User: How can a small helical binder grip a site where greasy strand residues lie between loops rich in acidic side chains? The target is UPF0301 protein EH165_15105 from Actinomycetes, and the binder has 66 residues.

Target: MSEHSGVKSGSLLVASPELRGPDFGRTVVYMITHGEEGSLGVVLNKPSEIPVQNVLPQWTELAAKSKVVFVGGPMELSSAMCVGVCRPGVDASDIEGLAPIAGPVCLVSVDSAAGPKGLYLKGVRIFGGHAGWAPGQLVDEVAEGAWSVVASSPQDVLAGPKVDVWFEVLRRQRFPLRWQAWHPGDLERN

Starting binder: MKKSKVDRYFDFMLKQPSLAIILQMLAVEHLSEKELKELYEKIKNHPKLKKFAEIFKKMIEYKYNR

Computed backbone of the complex, before any changes:
């Protein structure tokens, strides 16, 4: 666990039940980068209605269920980010078009040929937009209790439509954080 | 033909310049100091990517020149 905020590439930010608003209520954010220039992540649990086939058809086969574009956050909604999970034994730093993020999770160039990437990747998730924080902003929000910082599992990135990621991530934590999974936060929606 | 890690990051940034800052931050986490300096020279000297050179230089300096 990081001594300062605990945030690093590959961390999850789990929205407090008290966090409100259409962009981040009951969300789980996967952190891509965290540093002096600020922080950037993608919301894992906001699917859109846009099929991957309609915007990046070559990536449809590798896209995780439900094969839709996810809303990664409110910033730069026309900008796409592709996050992949490497198969066991694959080092993303050795593969053209992949850049490691944390463990088996990598950033994937959508301009690369998707078919051959099936040899290296278990799957991908396509995000439109992202969540961003100015320098120091995320650390302040964590200190204020807006987010809990926890370790990710690679499966969190590829979680299918039947998985309630916010609940499942909280449920696997140690007490007392685990109890937040059963928090009646719906009463606090705008 | 085998490409270096530096060439792979450079090519990725060139193909998707909207991701350049993100890729620079990831590069700082995953490349050696020598590799980062080599990548900086390639970015600085490329007309499409040179606008990202100054911030990348600062990222490298922060890591190695505390």
């Amino acid at each position: 666990m990081s001594e300062h905020s605990g945030v690093k590439s590959g961390s999850l930010l789990v929205a407090s039940p008290e966090l409100r608003g259409p962009d981040f209520g009951r969300t789980v954010v996967y952190m891509i980068t965290h540093g002096e220039e600020g922080s950037l992540g993608v919301v894992l649990n906001k699917p859109s209605e846009i099929p991957v086939q309609n915007v990046l058809p070559q990536w449809t086969e590798l896209a995780a269920k439900s094969k839709v574009v996810f809303v990664g956050g409110p910033m730069e909604l026309s900008s796409a980010m592709c996050v992949g999970v490497c198969r066991p034994g694959v080092d993303a730093s050795d593969i053209e078009g992949l850049a490691p993020i944390a463990g088996p999770v990598c950033l994937v160039s959508v301009d690369s040929a998707a078919g051959p990437k099936g040899l290296y990747l278990k799957g991908v998730r396509i995000f439109g937009g992202h969540a961003g924080w100015a320098p120091g902003q995320l650390v302040d929000e964590v200190a204020e209790g807006a987010w809990s910082v926890v370790a990710s599992s690679p499966q969190d990135v590829l979680a299918g439509p039947k998985v309630d990621v916010w609940f499942e991530v909280l449920r696997r934590q140690r007490f007392p954080l685990r109890w937040q999974a059963w928090h009646p936060g719906d009463l606090e929606r705008n | 033909m085998k490409k270096s890690k530096v060439d792979r990051y450079f090519d990725f940034m060139l193909k998707q310049p909207s991701l350049a800052i993100i890729l620079q931050m990831l590069a700082v986490e995953h490349l050696s100091e020598k590799e980062l300096k080599e990548l900086y020279e390639k970015i600085k000297n490329h007309p499409k990517l040179k606008k990202f050179a100054e911030i990348f230089k600062k990222m490298i300096e922060y890591k190695y020149n505390r």

Expert: It has to cover the nonpolar surface without stranding polar groups away from water or a partner. All structures and binding effects here are computed estimates, with no experimental test behind them. Each candidate is compared with the baseline, the best design up to that point.

User: What do R8M and F12H do in the binder's first helix?

Expert: The candidate ranks worse. R8 hydrogen-bonds to the backbone of target S93 and D94, which methionine's side chain cannot do. F12 spreads across target G97 to A99 and L107 to S109, whereas histidine keeps just the latter stretch and bonds to the S109 backbone. Either loss could be responsible.

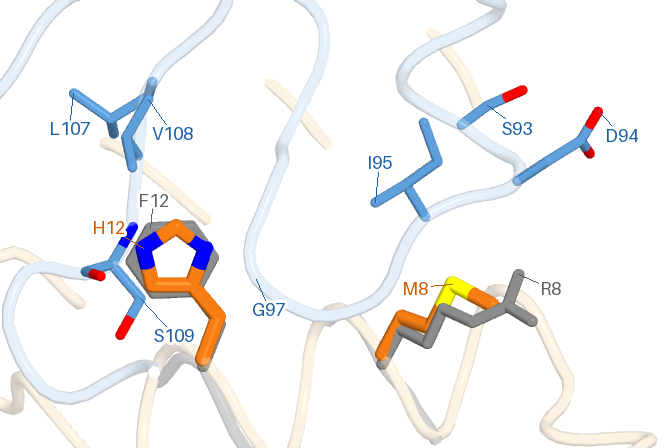
R8M and F12H beside target S93 to I95, G97 and L107 to S109, with old side chains gray, new ones orange and target residues blue. Each close-up shows one of several predicted models, with close polar atoms joined by dashes; the text counts only contacts that most of the models share.

User: And I22L with H30N, in the second helix?

Expert: They are predicted to diminish binding. Leucine keeps isoleucine's contact with target L40 and adds I32, M81 and L107. Asparagine preserves histidine's hydrogen bond to the target P100 backbone but no longer rests against that proline. The wider contact doesn't pay off, though the mutations' effects can't be separated.

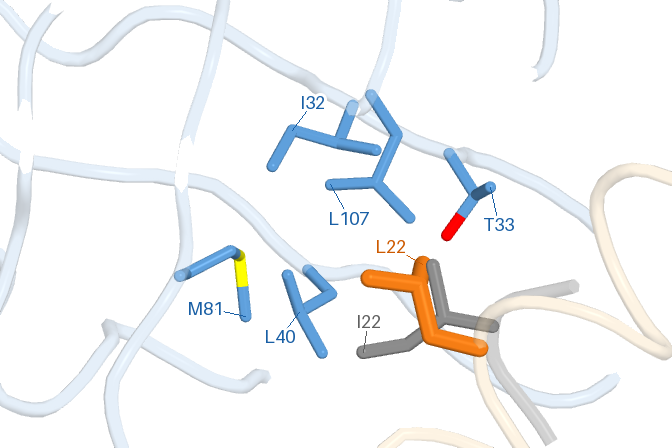
I22L among target I32, T33, L40, M81 and L107.

User: What about L23W in that same helix?

Expert: It gives a poorer predicted binder. Tryptophan retains leucine's contact with target L107 and reaches S109, but binder F12 loses L107. The bulky ring may disturb its neighbor's fit.

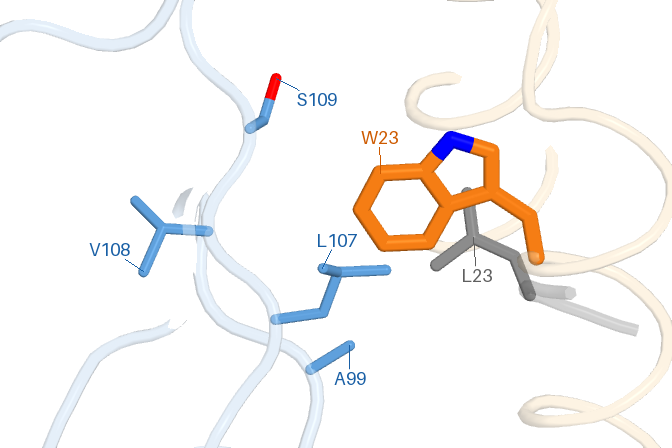
L23W near target A99 and L107 to S109.

User: And tryptophan a turn further along, L26W?

Expert: This ranks far worse. L26 nestles against target T33, I101 and L107, and with tryptophan the binder has no reliable predicted placement. The space probably cannot take so large a ring.

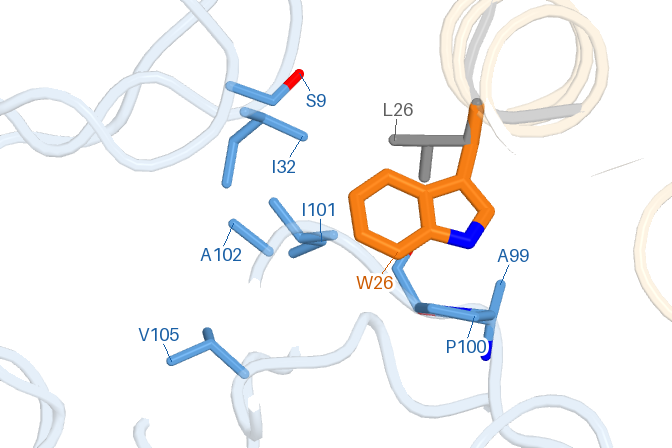
L26W, laid onto the earlier design's pose, with target S9, I32, A99 to A102 and V105.

User: How does M25R fare together with E61D?

Expert: The pair is predicted to boost binding and becomes the baseline. M25, in the second helix, lies against target T33 and H34. Arginine hydrogen-bonds to T33 and the G38 backbone and forms a salt bridge with E37, a natural match for this acidic loop. Position 61, in the fourth helix, has no lasting target contact either way, so arginine is the likelier cause, though it isn't tested alone.

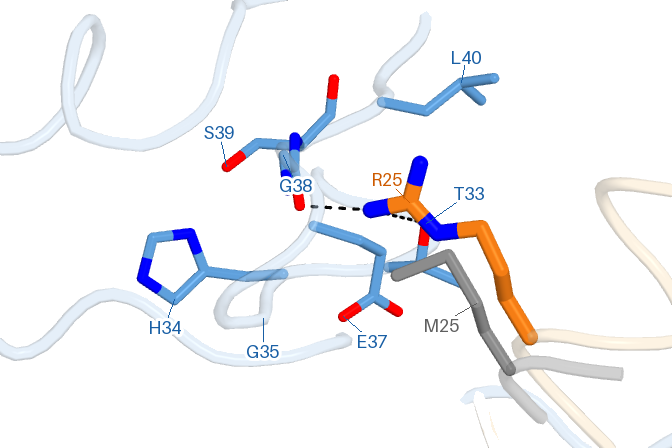
M25R beside target T33 to G35 and E37 to L40.

User: What happens with R8K and Q24E?

Expert: This candidate ranks better, and both mutations carry forward. In the current baseline, R8 bonds to the target S93 backbone and pairs with E96. Lysine bonds to the D94 backbone instead and lies along D94 to E96, without the salt bridge. Neither residue at binder position 24 engages the target consistently, and the contacts don't explain the gain.

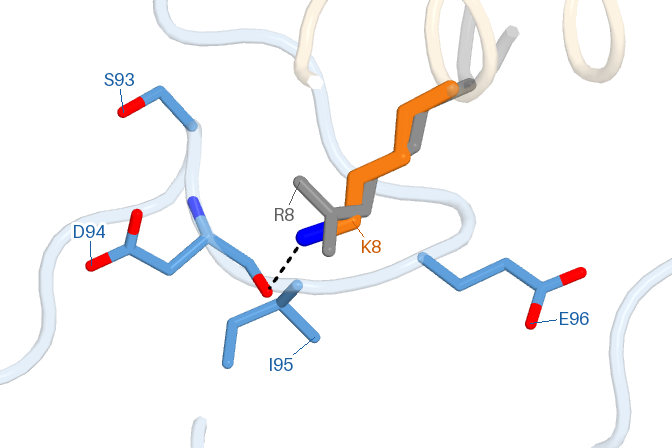
R8K alongside target S93 to E96.

User: What about Q16L, in the loop after the first helix?

Expert: Predicted binding is about the same, so the baseline stays. Glutamine hydrogen-bonds to target S109 and the V110 backbone, while leucine simply leans on S109. Those exposed bonds may be worth little more than bonds to water.

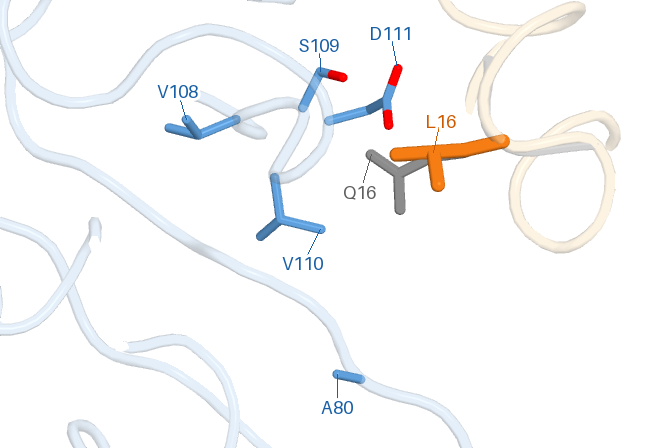
Q16L near target A80 and V108 to D111.

User: And H30V on its own?

Expert: It ranks level with the baseline and isn't adopted. Valine gives up histidine's bonds to the backbone of target P100 and I101 but still touches P100. Those bonds seem dispensable, although new polar contacts from binder K5 and R25 may compensate.

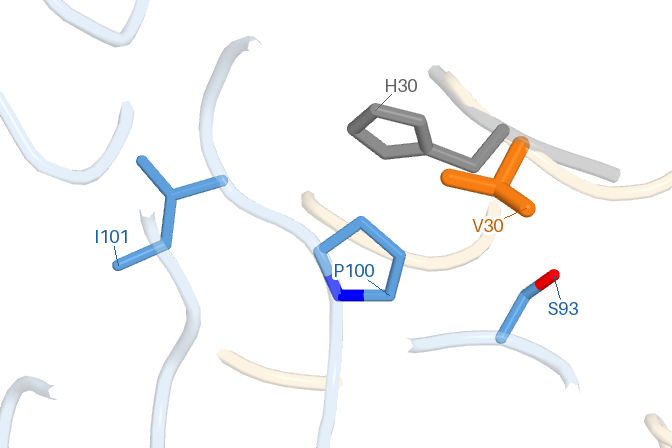
H30V with target S93, P100 and I101.

User: What if R25F is combined with H30R?

Expert: The result is a far poorer predicted binder, with no dependable docking arrangement. Phenylalanine cannot replace the R25 salt bridge to target E37, and arginine puts a long, charged chain where H30 meets target P100. Either change might unseat the binder.

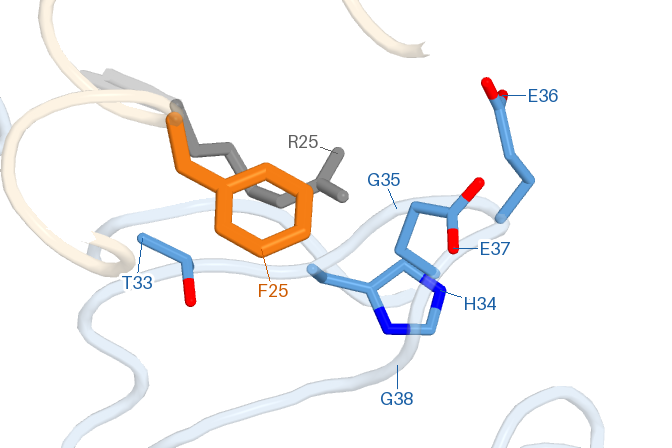
R25F by the target stretch from T33 to G38.

User: How about F12Y with I55N?

Expert: Together they are predicted to diminish binding sharply. Tyrosine keeps phenylalanine's contacts and adds bonds to the backbone of target V108 and S109. In the fourth helix, asparagine loses the contact I55 makes with target E37. Burying a hydroxyl may be costly, or asparagine may destabilize the binder's helix; the contacts alone don't account for so large a drop.

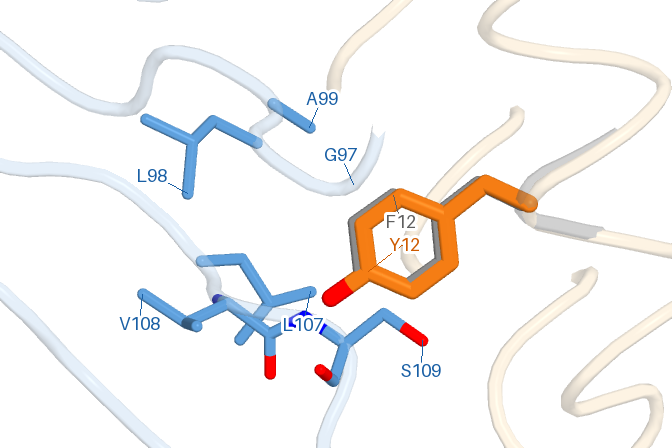
F12Y against target G97 to A99 and L107 to S109.

User: And L23I with H30F?

Expert: That combination ranks worse. Isoleucine only grazes target L107, which leucine meets fully. Phenylalanine lies against target P100 and I101 without histidine's backbone bonds. Since valine sheds those bonds harmlessly, looser packing at 23 or the larger ring at 30 is the more plausible cause.

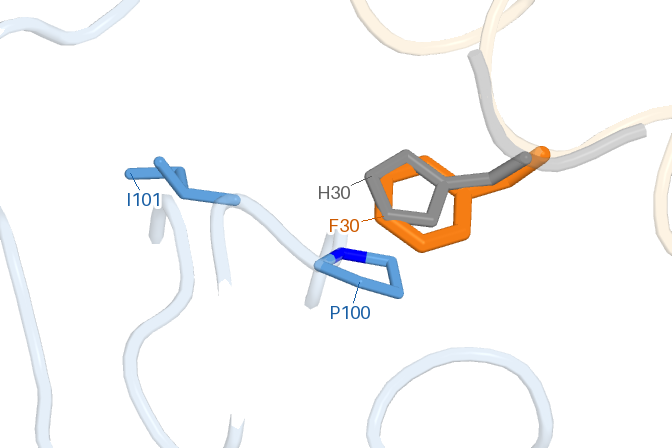
H30F next to target P100 and I101.

User: What does I22T do alone?

Expert: It makes a better predicted binder and becomes the baseline. Isoleucine presses against target L40, while the smaller threonine just brushes I32, T33, L40, M81 and L107. Binder L19 now reaches target M81, and binder R25 gains a salt bridge to target E36. Less bulk may let the helix settle more comfortably.

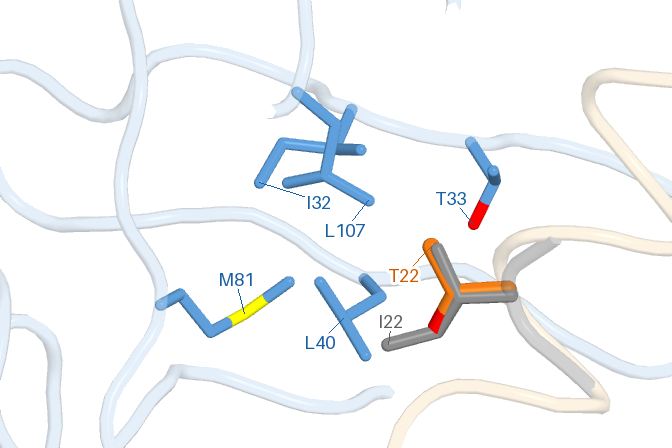
I22T among target I32, T33, L40, M81 and L107.

User: What about L23Y?

Expert: The ranking is essentially unchanged, and leucine stays. Tyrosine keeps target L107 and adds A99, while binder F12 loses L107. Tryptophan causes that same loss and ranks worse, so the loss alone can't decide the outcome. The smaller ring may simply fit more easily.

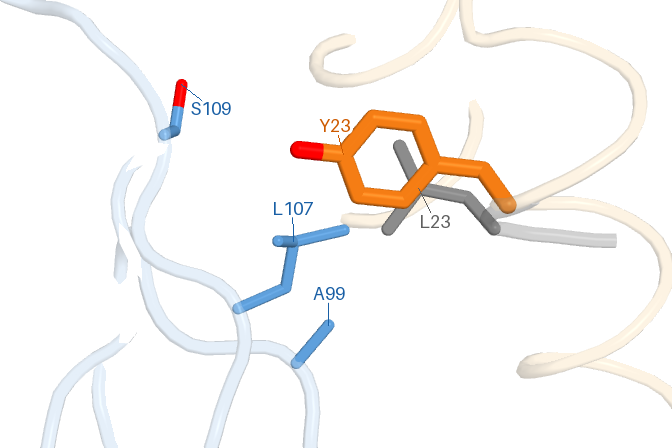
L23Y near target A99, L107 and S109.

User: And R25Y with E29D, both in the second helix?

Expert: These are predicted to diminish binding. Tyrosine touches target T33, G35 and E37 and bonds to the E37 backbone, but forfeits arginine's salt bridges with E36 and E37. Aspartate, shorter than glutamate, hardly reaches target S9 and loses the hydrogen bond there. Both losses could contribute.

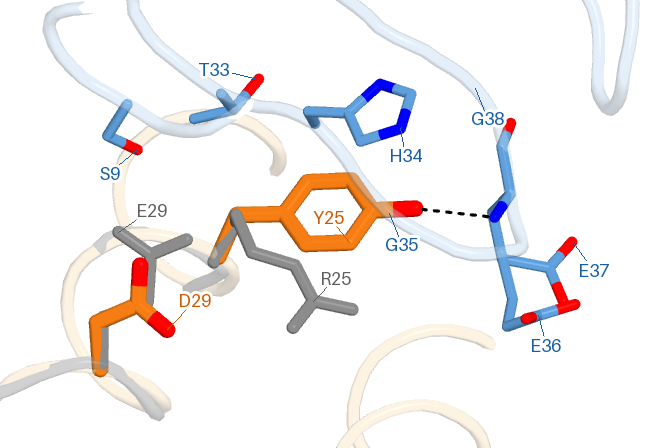
R25Y and E29D with target S9 and T33 to G38.

User: How do L26I and H30I compare?

Expert: The candidate ranks far worse. At 26, isoleucine keeps target L107 and picks up A99, but loses T33 and I101. At 30, it touches target P100 without histidine's backbone bond. Because the similar valine is tolerated at 30, suspicion falls on 26, where branching near the backbone may spoil the fit.

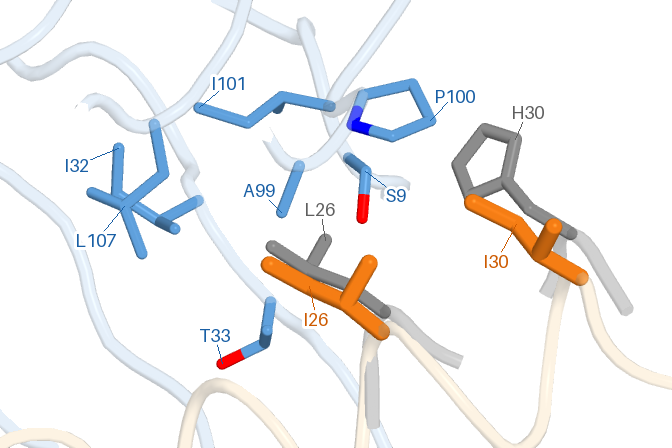
L26I and H30I with target S9, I32, T33, A99 to I101 and L107.

User: What about Y9N and I55K?

Expert: They yield a poorer predicted binder. Y9, in the first helix, covers target A99, and asparagine lets go of it. Lysine at 55 touches target E37 as isoleucine does, without forming a salt bridge, and binder R25 loses its pairing with target E36. A positive charge near an acid evidently doesn't guarantee a gain.

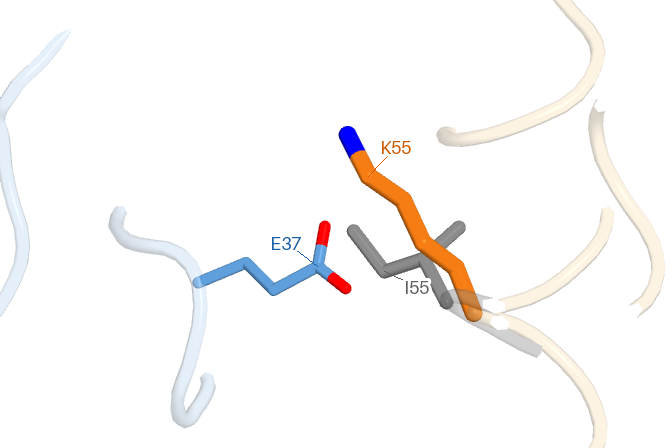
I55K beside target E37.

User: And K5Y with H30W?

Expert: The pair ranks far worse. Tyrosine, in the first helix, keeps lysine's contact with target S93 and adds a bond to D94. Tryptophan preserves histidine's contact and backbone bond with target P100. However, binder R25 loses its salt bridges to target E36 and E37, suggesting that the added bulk shifts the binder.

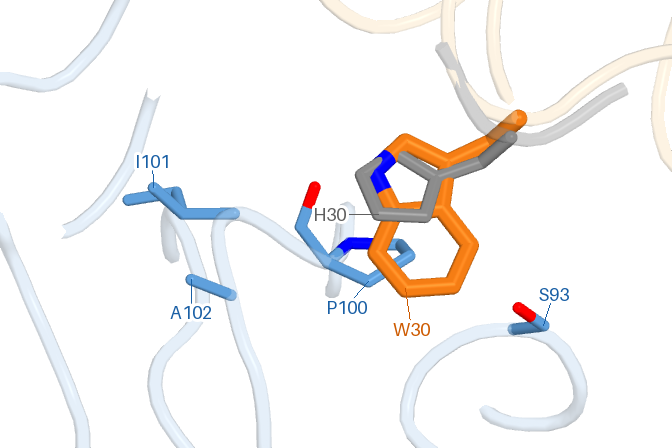
H30W near target S93 and P100 to A102.

User: Which design comes out best overall?

Expert: The one carrying R8K, I22T, Q24E, M25R and E61D. It ranks far better than the start, and its interface is predicted with confidence.

Final binder: MKKSKVDKYFDFMLKQPSLAITLERLAVEHLSEKELKELYEKIKNHPKLKKFAEIFKKMIDYKYNR

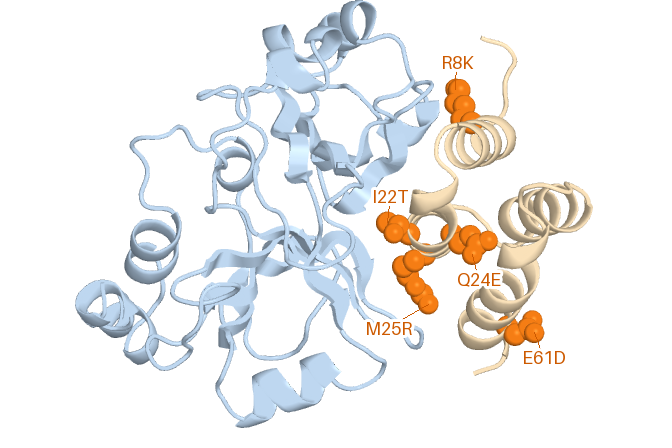
The final complex, with the target pale blue, the binder pale orange and side chains that differ from the start as orange spheres.

User: So what does this target want from a binder?

Expert: The predictions favor a well-fitted nonpolar center: binder F12 across the target strands around A99 and L107, L26 against T33, I101 and L107, and Y9 over A99. Binder position 23 accepts leucine or tyrosine, while 22 does better with small threonine than with isoleucine.

Around that center, they favor binder R25 paired with target E36 and E37, K8 along target D94 to E96, and E29 reaching target S9, though these preferences come from paired mutations. The hydrogen bonds from binder Q16 and H30 appear replaceable.

The predictions argue against tryptophan at 23 or 26. Less directly, they disfavor isoleucine at 26, polar replacements for F12 or I55, aromatic rings in place of R25, and large side chains at 30. Fit and charge pairing seem to matter more than simply adding contacts.